A single cysteine, the only one in the chain, sits in a loop at the binding site of this target, a rhodanese domain-containing protein from Chytriomycetaceae. Around it lie loops and helices with a mix of charged and hydrophobic side chains. The binder is a nanobody with three variable loops, CDR1 to CDR3. All structures and binding effects here are model predictions, so experiments might show something different.

Target sequence: MWSSQSAPTLEPEELADWMRDPSKKPNVDYLVVDVRDEDFIGGHISKALNVPSKDFHKDPSSFAAQLAAPKKVVFHCALSQVRGPKAANAYLRDVVAATGSNQQVYVLQGGFTSWQLRYGKDASLTENYDEELWKHNY

Starting binder: EVQLVESGGGLVQPGGSLRLSCTASGMDSIRSDLGWYRQAPGNQRELAATISDDGFTYYADSVKGRFTISRDKNTVYLQMNSLKPEDTAVYYCHLDRITPRLFEVDYWGQGTQVTVSS

Modelled complex:
Amino acid sequence: MWSSQSAPTLEPEELADWMRDPSKKPNVDYLVVDVRDEDFIGGHISKALNVPSKDFHKDPSSFAAQLAAPKKVVFHCALSQVRGPKAANAYLRDVVAATGSNQQVYVLQGGFTSWQLRYGKDASLTENYDEELWKHNY
Amino acid sequence: EVQLVESGGGLVQPGGSLRLSCTASGMDSIRSDLGWYRQAPGNQRELAATISDDGFTYYADSVKGRFTISRDKNTVYLQMNSLKPEDTAVYYCHLDRITPRLFEVDYWGQGTQVTVSS
């Protein structure tokens, strides 16, 4: 029925486990791609690359070289309901399938909103966390 | 309070057409994406089409060329042509927005049944 594969979701705990594993290196074993746009505020996952979804959707293939190195690519937005899944699936279709890449592509479940609840205060896992911003919006 | 009101579902023969509509009310957003997801019996809810506030469209491969999404401000339409039995599903209107306070929130409609049957 559906002609293309969909990126599976990844639990925040599993990503945190990868990031805490000294044998796994950012941009070698995994890369987090944060596709938030104007809402890229209040912190981000450590070493994540921000590729605003509005830029990504214009030409996903133009990002192929920039995102090619890691074995696993994890996309997310604030909620991972629309922008994260769209970006991940576009990458699968337009880059991974088109080039025959062996990269694994995931969507981080719950986006940054879920991540910050668990790991916002952990400076090894989250950069530039603004606790006051999240407290007053929840 | 944001509300989504869907209409346009129904029963249609294969090869037929339907037009879904959904009106979002109560919006005060900087950016919004409106779209349609569908859920067939026994399957998970899947994206069919979205349209951003600046007109950028996205379609699942399974509906490209047959479905056309369009938008007039806070009303989104899905024109479904050349319908097949596998398009049978509950179609949900979906709103994803970034509020003026720069937070992403999303909302779902109650769903409208589309049945393609001979």

Numbering is sequential along each chain and follows no antibody scheme. Every swap is in the binder, and each variant is compared with the current lead, initially the starting design.

## Positions 33 and 102

How do Asp33 to Glu in CDR1 and Leu102 to Phe in CDR3 affect binding?

Result: Predicted binding is about unchanged, and the lead stays. The longer Glu33 keeps the salt bridge to target Lys86, while Phe102 rests on target Glu38 and Ile41 as leucine does. Each swap preserves the chemistry of its contact, which may explain the tolerance.

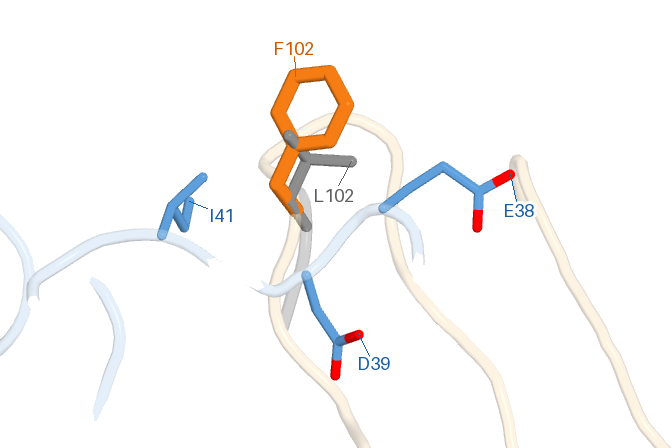
Leu102 to Phe beside target Glu38, Asp39 and Ile41, with the old side chain gray, the new one orange and target residues blue. These views use one predicted model apiece and draw its polar contacts as dashes; some don't hold up in repeat predictions, and the text doesn't count them.

## Positions 58 and 106

Does a variant with Tyr58 to Ser in CDR2 and Asp106 to Tyr in CDR3 bind better or worse?

Result: Neither; it is predicted to be about the same and is not kept. Ser58 gives up tyrosine's hydrogen bond to target Arg93 and only grazes target Lys86. Tyr106 adds target Gln81 to the existing contact with Leu79, so loss and gain may cancel.

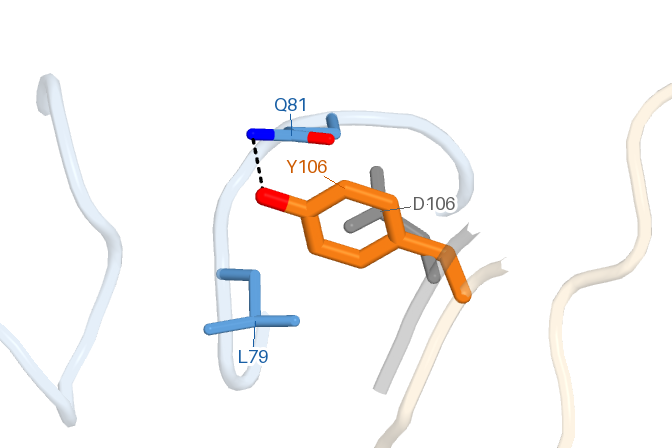
Asp106 to Tyr beside target Leu79 and Gln81.

## Positions 31 and 98

Do Arg31 to Asp in CDR1 and Ile98 to Lys in CDR3 make a better, worse or equivalent binder?

Result: A far worse binder is predicted, with no reliable placement on the target. In the lead, Arg31 pairs with target Asp37 and Ile98 lies against target Asp39. Reversing the charge at 31 could turn attraction into repulsion, though Lys98 may also contribute.

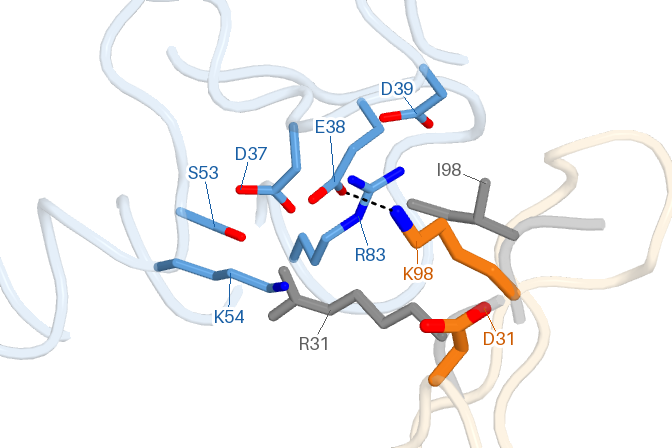
Arg31 to Asp and Ile98 to Lys near target Asp37, Glu38 and Asp39.

## Positions 102 and 104

Do Leu102 to Ile and Glu104 to Met, both in CDR3, disrupt association?

Result: Yes, predicted association is severely disrupted, and the binder's position becomes uncertain. The lead's Glu104 forms a salt bridge with target Arg83 and hydrogen bonds to the backbone of target Ala78 and Leu79. Methionine has no carboxylate for this job, while isoleucine changes the shape facing target Ile41.

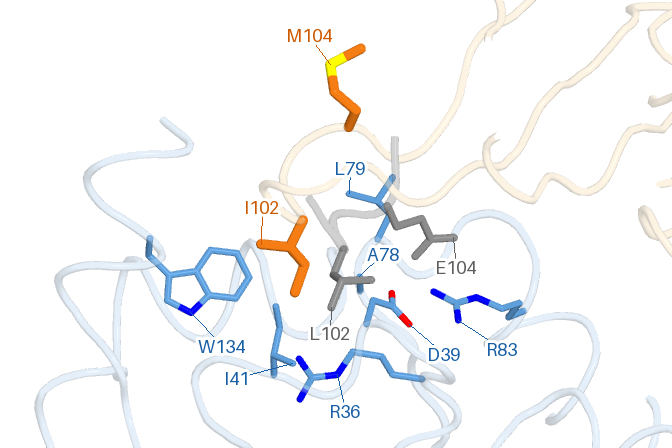
Leu102 to Ile and Glu104 to Met, laid onto the earlier design's pose, near target Ile41, Ala78, Leu79 and Arg83.

## Positions 101 and 104

Is the CDR3 variant with Arg101 to Gly and Glu104 to Ser a downgrade?

Result: Yes, a large predicted downgrade, without a dependable pose. Glycine removes the side chain at 101, where arginine hydrogen-bonds to target Asn137, and may loosen the loop. Serine is uncharged and probably too short to replace glutamate's link to target Arg83.

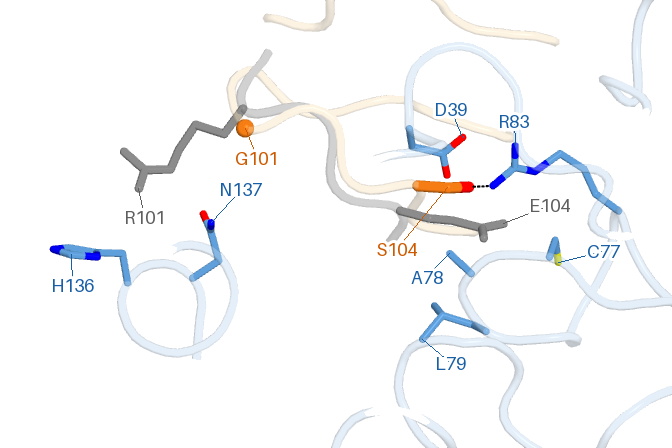
Arg101 to Gly and Glu104 to Ser near target Ala78, Leu79, Arg83 and Asn137.

## Positions 103 and 104

What happens to binding with Phe103 to Ser and Glu104 to Trp in CDR3?

Result: Predicted binding is greatly impaired, and no convincing complex emerges. The lead's Phe103 lies against target Leu133, Trp134 and Asn137, a surface that serine is likely too small to cover. Tryptophan puts a bulky, neutral ring where an acid meets target Arg83.

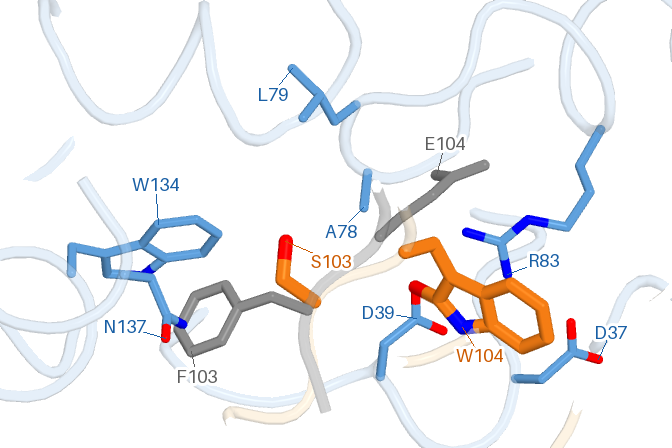
Phe103 to Ser and Glu104 to Trp near target Leu79, Arg83, Trp134 and Asn137.

## Positions 33 and 106

With Asp33 to Glu in CDR1 and Asp106 to Leu in CDR3, is binding better or worse?

Result: Far better by prediction, and both swaps enter the current lead. Glu33 maintains the salt bridge to target Lys86. Where Asp106 touches only target Leu79, leucine also reaches Gln81 and Val82. A nonpolar side chain plausibly suits this largely hydrophobic patch, although neither swap is tested alone.

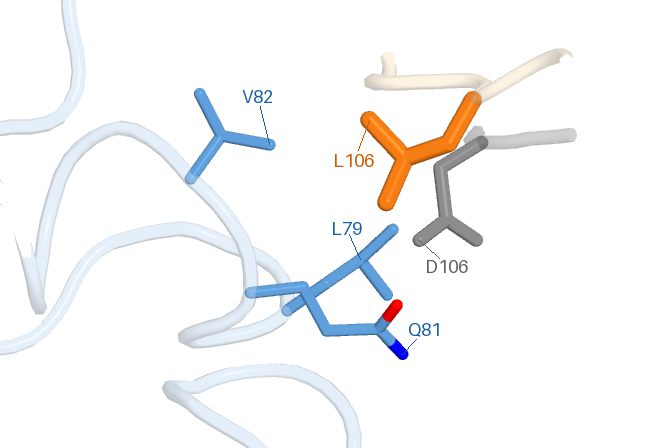
Asp106 to Leu beside target Leu79, Gln81 and Val82.

## Positions 104 and 106

Is the binder better, worse or equivalent with Glu104 to Ala and Leu106 to His in CDR3?

Result: It is predicted to be worse and is set aside. Ala104 loses the salt bridge to target Arg83 and only brushes the nearby loop, while His106 loses target Leu79. Binder Asp96 now pairs with that arginine, apparently without making up the difference.

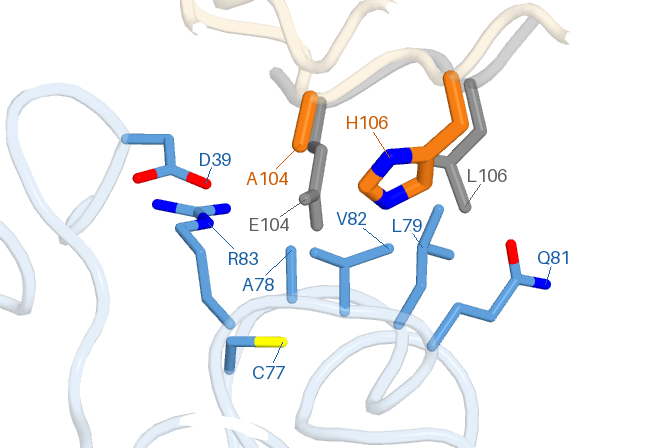
Glu104 to Ala and Leu106 to His near target Leu79, Gln81, Val82 and Arg83.

## Positions 103 and 104 again

Is association disrupted by Phe103 to Tyr and Glu104 to Phe in CDR3?

Result: Yes, heavily in the prediction, which yields no trustworthy pose. Tyrosine adds just a hydroxyl to the ring that meets target Asn137. Phe104 is the larger chemical change, removing the charge that complements target Arg83, but their effects cannot be separated.

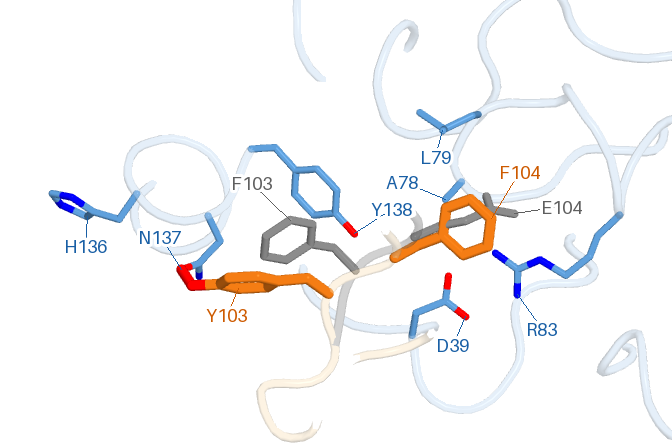
Phe103 to Tyr and Glu104 to Phe near target Arg83, Asn137 and Tyr138.

## Positions 33 and 96

Should Glu33 to Leu in CDR1 with Asp96 to Gly in CDR3 count as a downgrade?

Result: Yes, a steep predicted downgrade, with the binding geometry unresolved. Leucine cannot reproduce the salt bridge from Glu33 to target Lys86, and glycine removes the side chain touching target Val82. Losing two acids near a basic helix is a plausible cause.

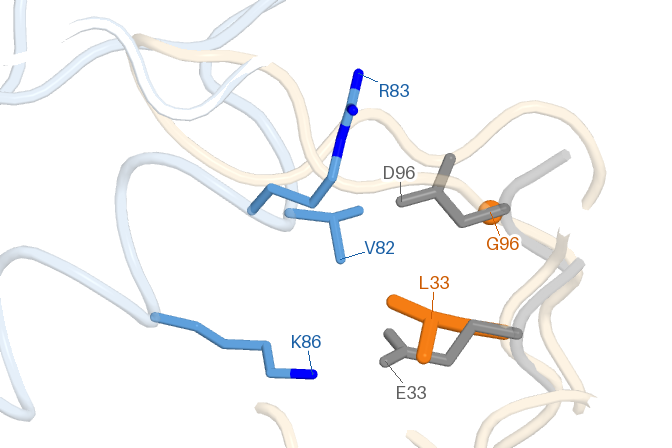
Glu33 to Leu and Asp96 to Gly, laid onto the earlier design's pose, near target Val82, Arg83 and Lys86.

## Positions 52 and 56

How does binding respond to Ser52 to Asp and Phe56 to Leu in CDR2?

Result: Predicted binding improves, and this variant becomes the current lead. Ser52 has no consistent target contact, whereas aspartate just reaches target Lys54. Leu56 keeps phenylalanine's contact with target His57 but loses Lys58. Binder Asp96 also gains a salt bridge to target Arg83, so better charge matching may contribute.

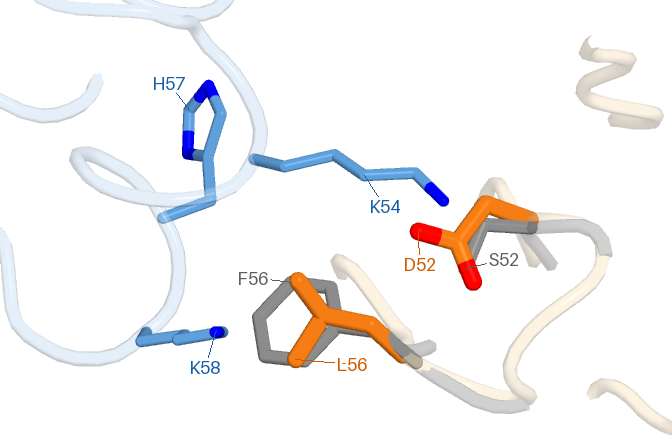
Ser52 to Asp and Phe56 to Leu near target Lys54, His57 and Lys58.

## Positions 102 and 106

Do Leu102 to Ile and Leu106 to Trp in CDR3 leave binding better or worse?

Result: Far worse, as modelled, so both leucines stay. Ile102 keeps target Glu38 and Ile41 and adds Asp39. Trp106 keeps target Leu79 and Gln81 but loses Val82, and two framework contacts with target Trp2 disappear. These modest shifts do not readily explain so large a drop.

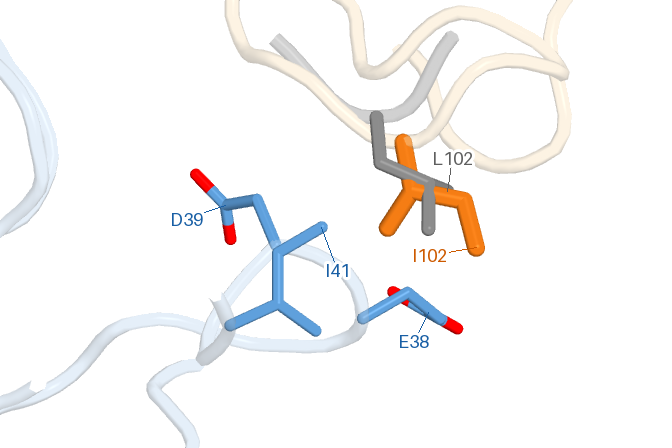
Leu102 to Ile beside target Glu38, Asp39 and Ile41.

## Positions 52 and 103

Do Asp52 to Glu in CDR2 and Phe103 to Pro in CDR3 give a better, worse or equivalent binder?

Result: A much worse binder is predicted, and the lead stands. Glu52 gains a salt bridge to target Lys86, but Pro103 loses target Leu133 and Trp134, keeping Asn137 and Tyr138. Neighbouring binder Leu102 leaves target Glu38 and Ile41, suggesting that proline's rigid backbone reshapes the loop.

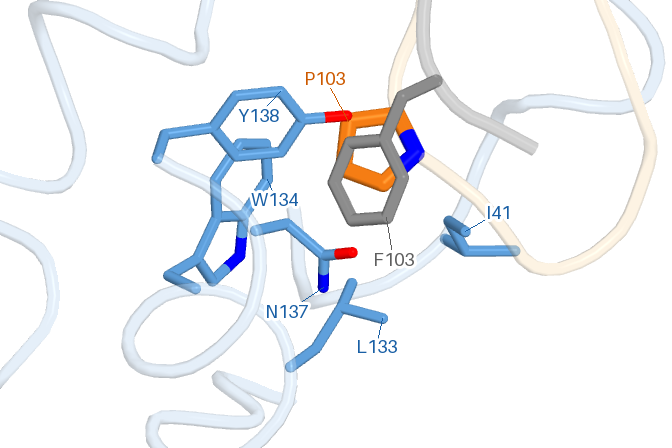
Phe103 to Pro near target Leu133, Trp134, Asn137 and Tyr138.

## Positions 33 and 103

Do Glu33 to Asp in CDR1 and Phe103 to Leu in CDR3 disrupt association?

Result: No, predicted association is promoted, and both swaps join the current lead. Asp33 still pairs with target Lys86. Leu103 keeps the same two partners as proline, target Asn137 and Tyr138, but binder Leu102 holds its contacts.

Binder Tyr58 gains a hydrogen bond to target Asn89, and Glu104 regains one to the backbone of target Ala78. These may outweigh binder Leu106 slipping off target Leu79 and Val82.

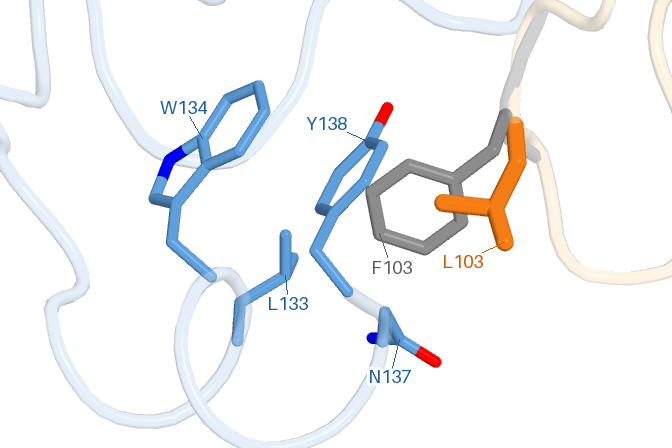
Phe103 to Leu near target Leu133, Trp134, Asn137 and Tyr138.

## Positions 30 and 96

Is Ile30 to Val in CDR1 with Asp96 to Phe in CDR3 a downgrade?

Result: Yes, a major predicted downgrade, and it is dropped. Val30 still touches target Glu38. Phe96 lies against target Arg83 without aspartate's salt bridge and loses target Val82. The bridge from binder Asp33 to target Lys86 also breaks, so the ring may disturb the surrounding charge pairs.

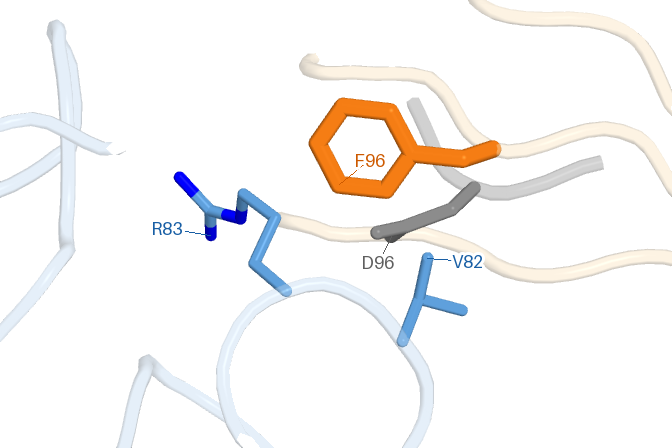
Asp96 to Phe beside target Val82 and Arg83.

## Positions 56 and 58

What do Leu56 to Val and Tyr58 to Met in CDR2 do to binding?

Result: Predicted binding is strongly impaired, so the lead remains. The shorter Val56 scarcely reaches target His57. Met58 still touches target Lys86 but loses tyrosine's packing and hydrogen bond with target Asn89. Framework contacts with target Lys86 and Arg93 also go, suggesting a looser fit along that helix.

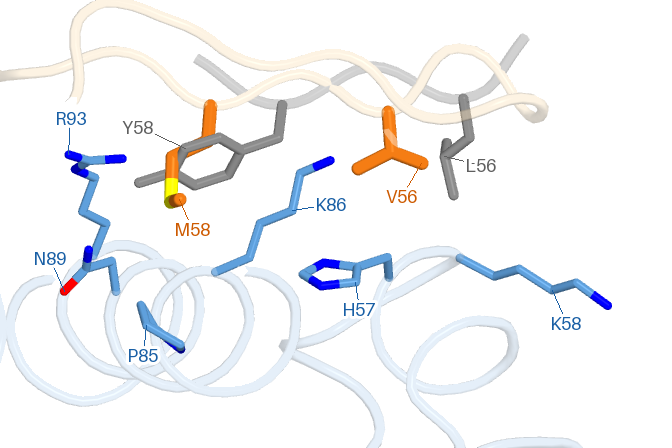
Leu56 to Val and Tyr58 to Met near target His57, Lys86, Asn89 and Arg93.

## Positions 103 and 104 once more

Does the CDR3 variant with Leu103 to Phe and Glu104 to Gln bind better or worse?

Result: Far worse; predicted binding drops and neither swap is kept. Phe103 trades target Tyr138 for Leu133. Gln104 hydrogen-bonds to target Arg83 and the Leu79 backbone, but loses the salt bridge and the bond to target Ala78. Glutamine has nearly glutamate's shape and earlier leads carry Phe103, which suggests that charge matters here.

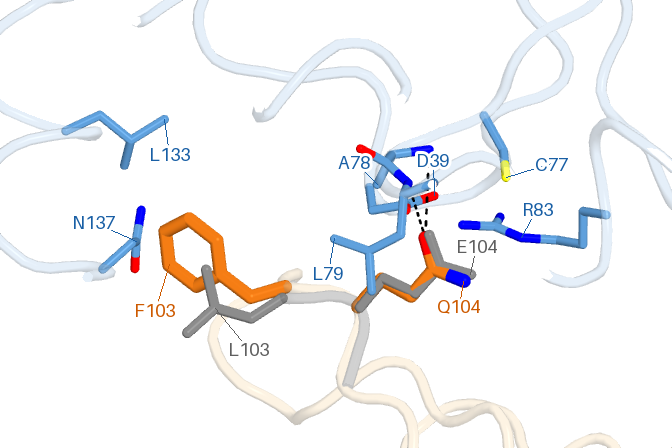
Leu103 to Phe and Glu104 to Gln near target Ala78, Leu79, Arg83 and Leu133.

## Positions 56 and 58 again

Are Leu56 to Phe and Tyr58 to Val in CDR2 better, worse or equivalent for binding?

Result: Worse in the prediction, leaving the lead in place. Phe56 keeps target His57, while Val58 keeps target Lys86 but loses Asn89. Framework Tyr37 also loses its hydrogen bond to the target Gln81 backbone. Tyr58 may matter more once it engages that asparagine, since the earlier variant with Ser58 holds level.

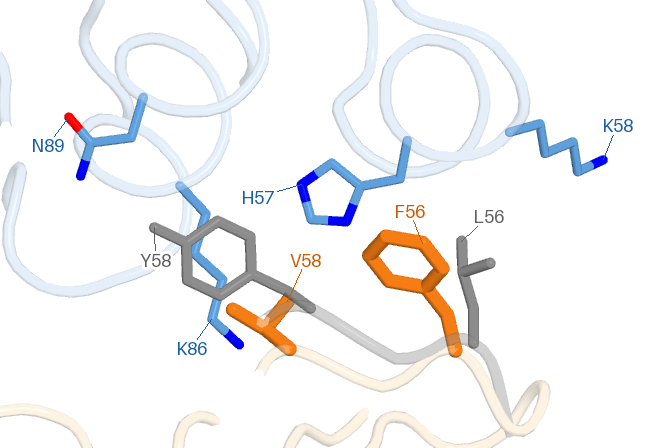
Leu56 to Phe and Tyr58 to Val near target His57, Lys58, Lys86 and Asn89.

## The final design

The best design is predicted to bind far better than the start, with a confidently modelled interface. It carries Ser52 to Asp, Phe56 to Leu, Phe103 to Leu and Asp106 to Leu, with position 33 back at aspartate.

Final binder: EVQLVESGGGLVQPGGSLRLSCTASGMDSIRSDLGWYRQAPGNQRELAATIDDDGLTYYADSVKGRFTISRDKNTVYLQMNSLKPEDTAVYYCHLDRITPRLLEVLYWGQGTQVTVSS

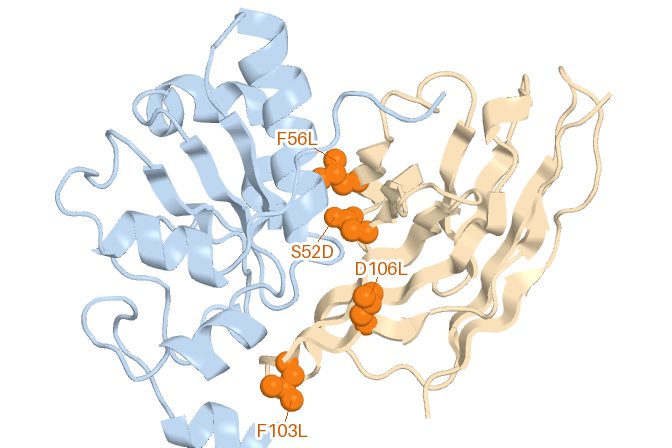
The final complex, with the target pale blue, the binder pale orange and side chains that differ from the start as orange spheres.

## What this target wants

The predictions favor acids facing the target's basic residues, though paired swaps make each assignment an inference. Binder Glu104 has the most consistent support: it pairs with target Arg83 and bonds to the Ala78 and Leu79 backbone, and every variant replacing it fares worse. Binder Asp96 shares that arginine, while Asp or Glu at 33 serves target Lys86. Binder Arg31 supplies the opposite charge beside target Asp37 and Glu38.

Around these charges, the predictions favor medium-sized hydrophobic side chains: leucine at binder 56 against target His57, at 102 against Ile41, at 103 against Asn137 and Tyr138, and at 106 beside Gln81. Binder Tyr58 offers both a ring and a hydroxyl to target Asn89.

They argue against neutralizing the acids at 33, 96 and 104 or reversing the charge at 31. Serine or proline at 103, isoleucine at 102, and histidine or tryptophan at 106 appear only in variants predicted to bind worse.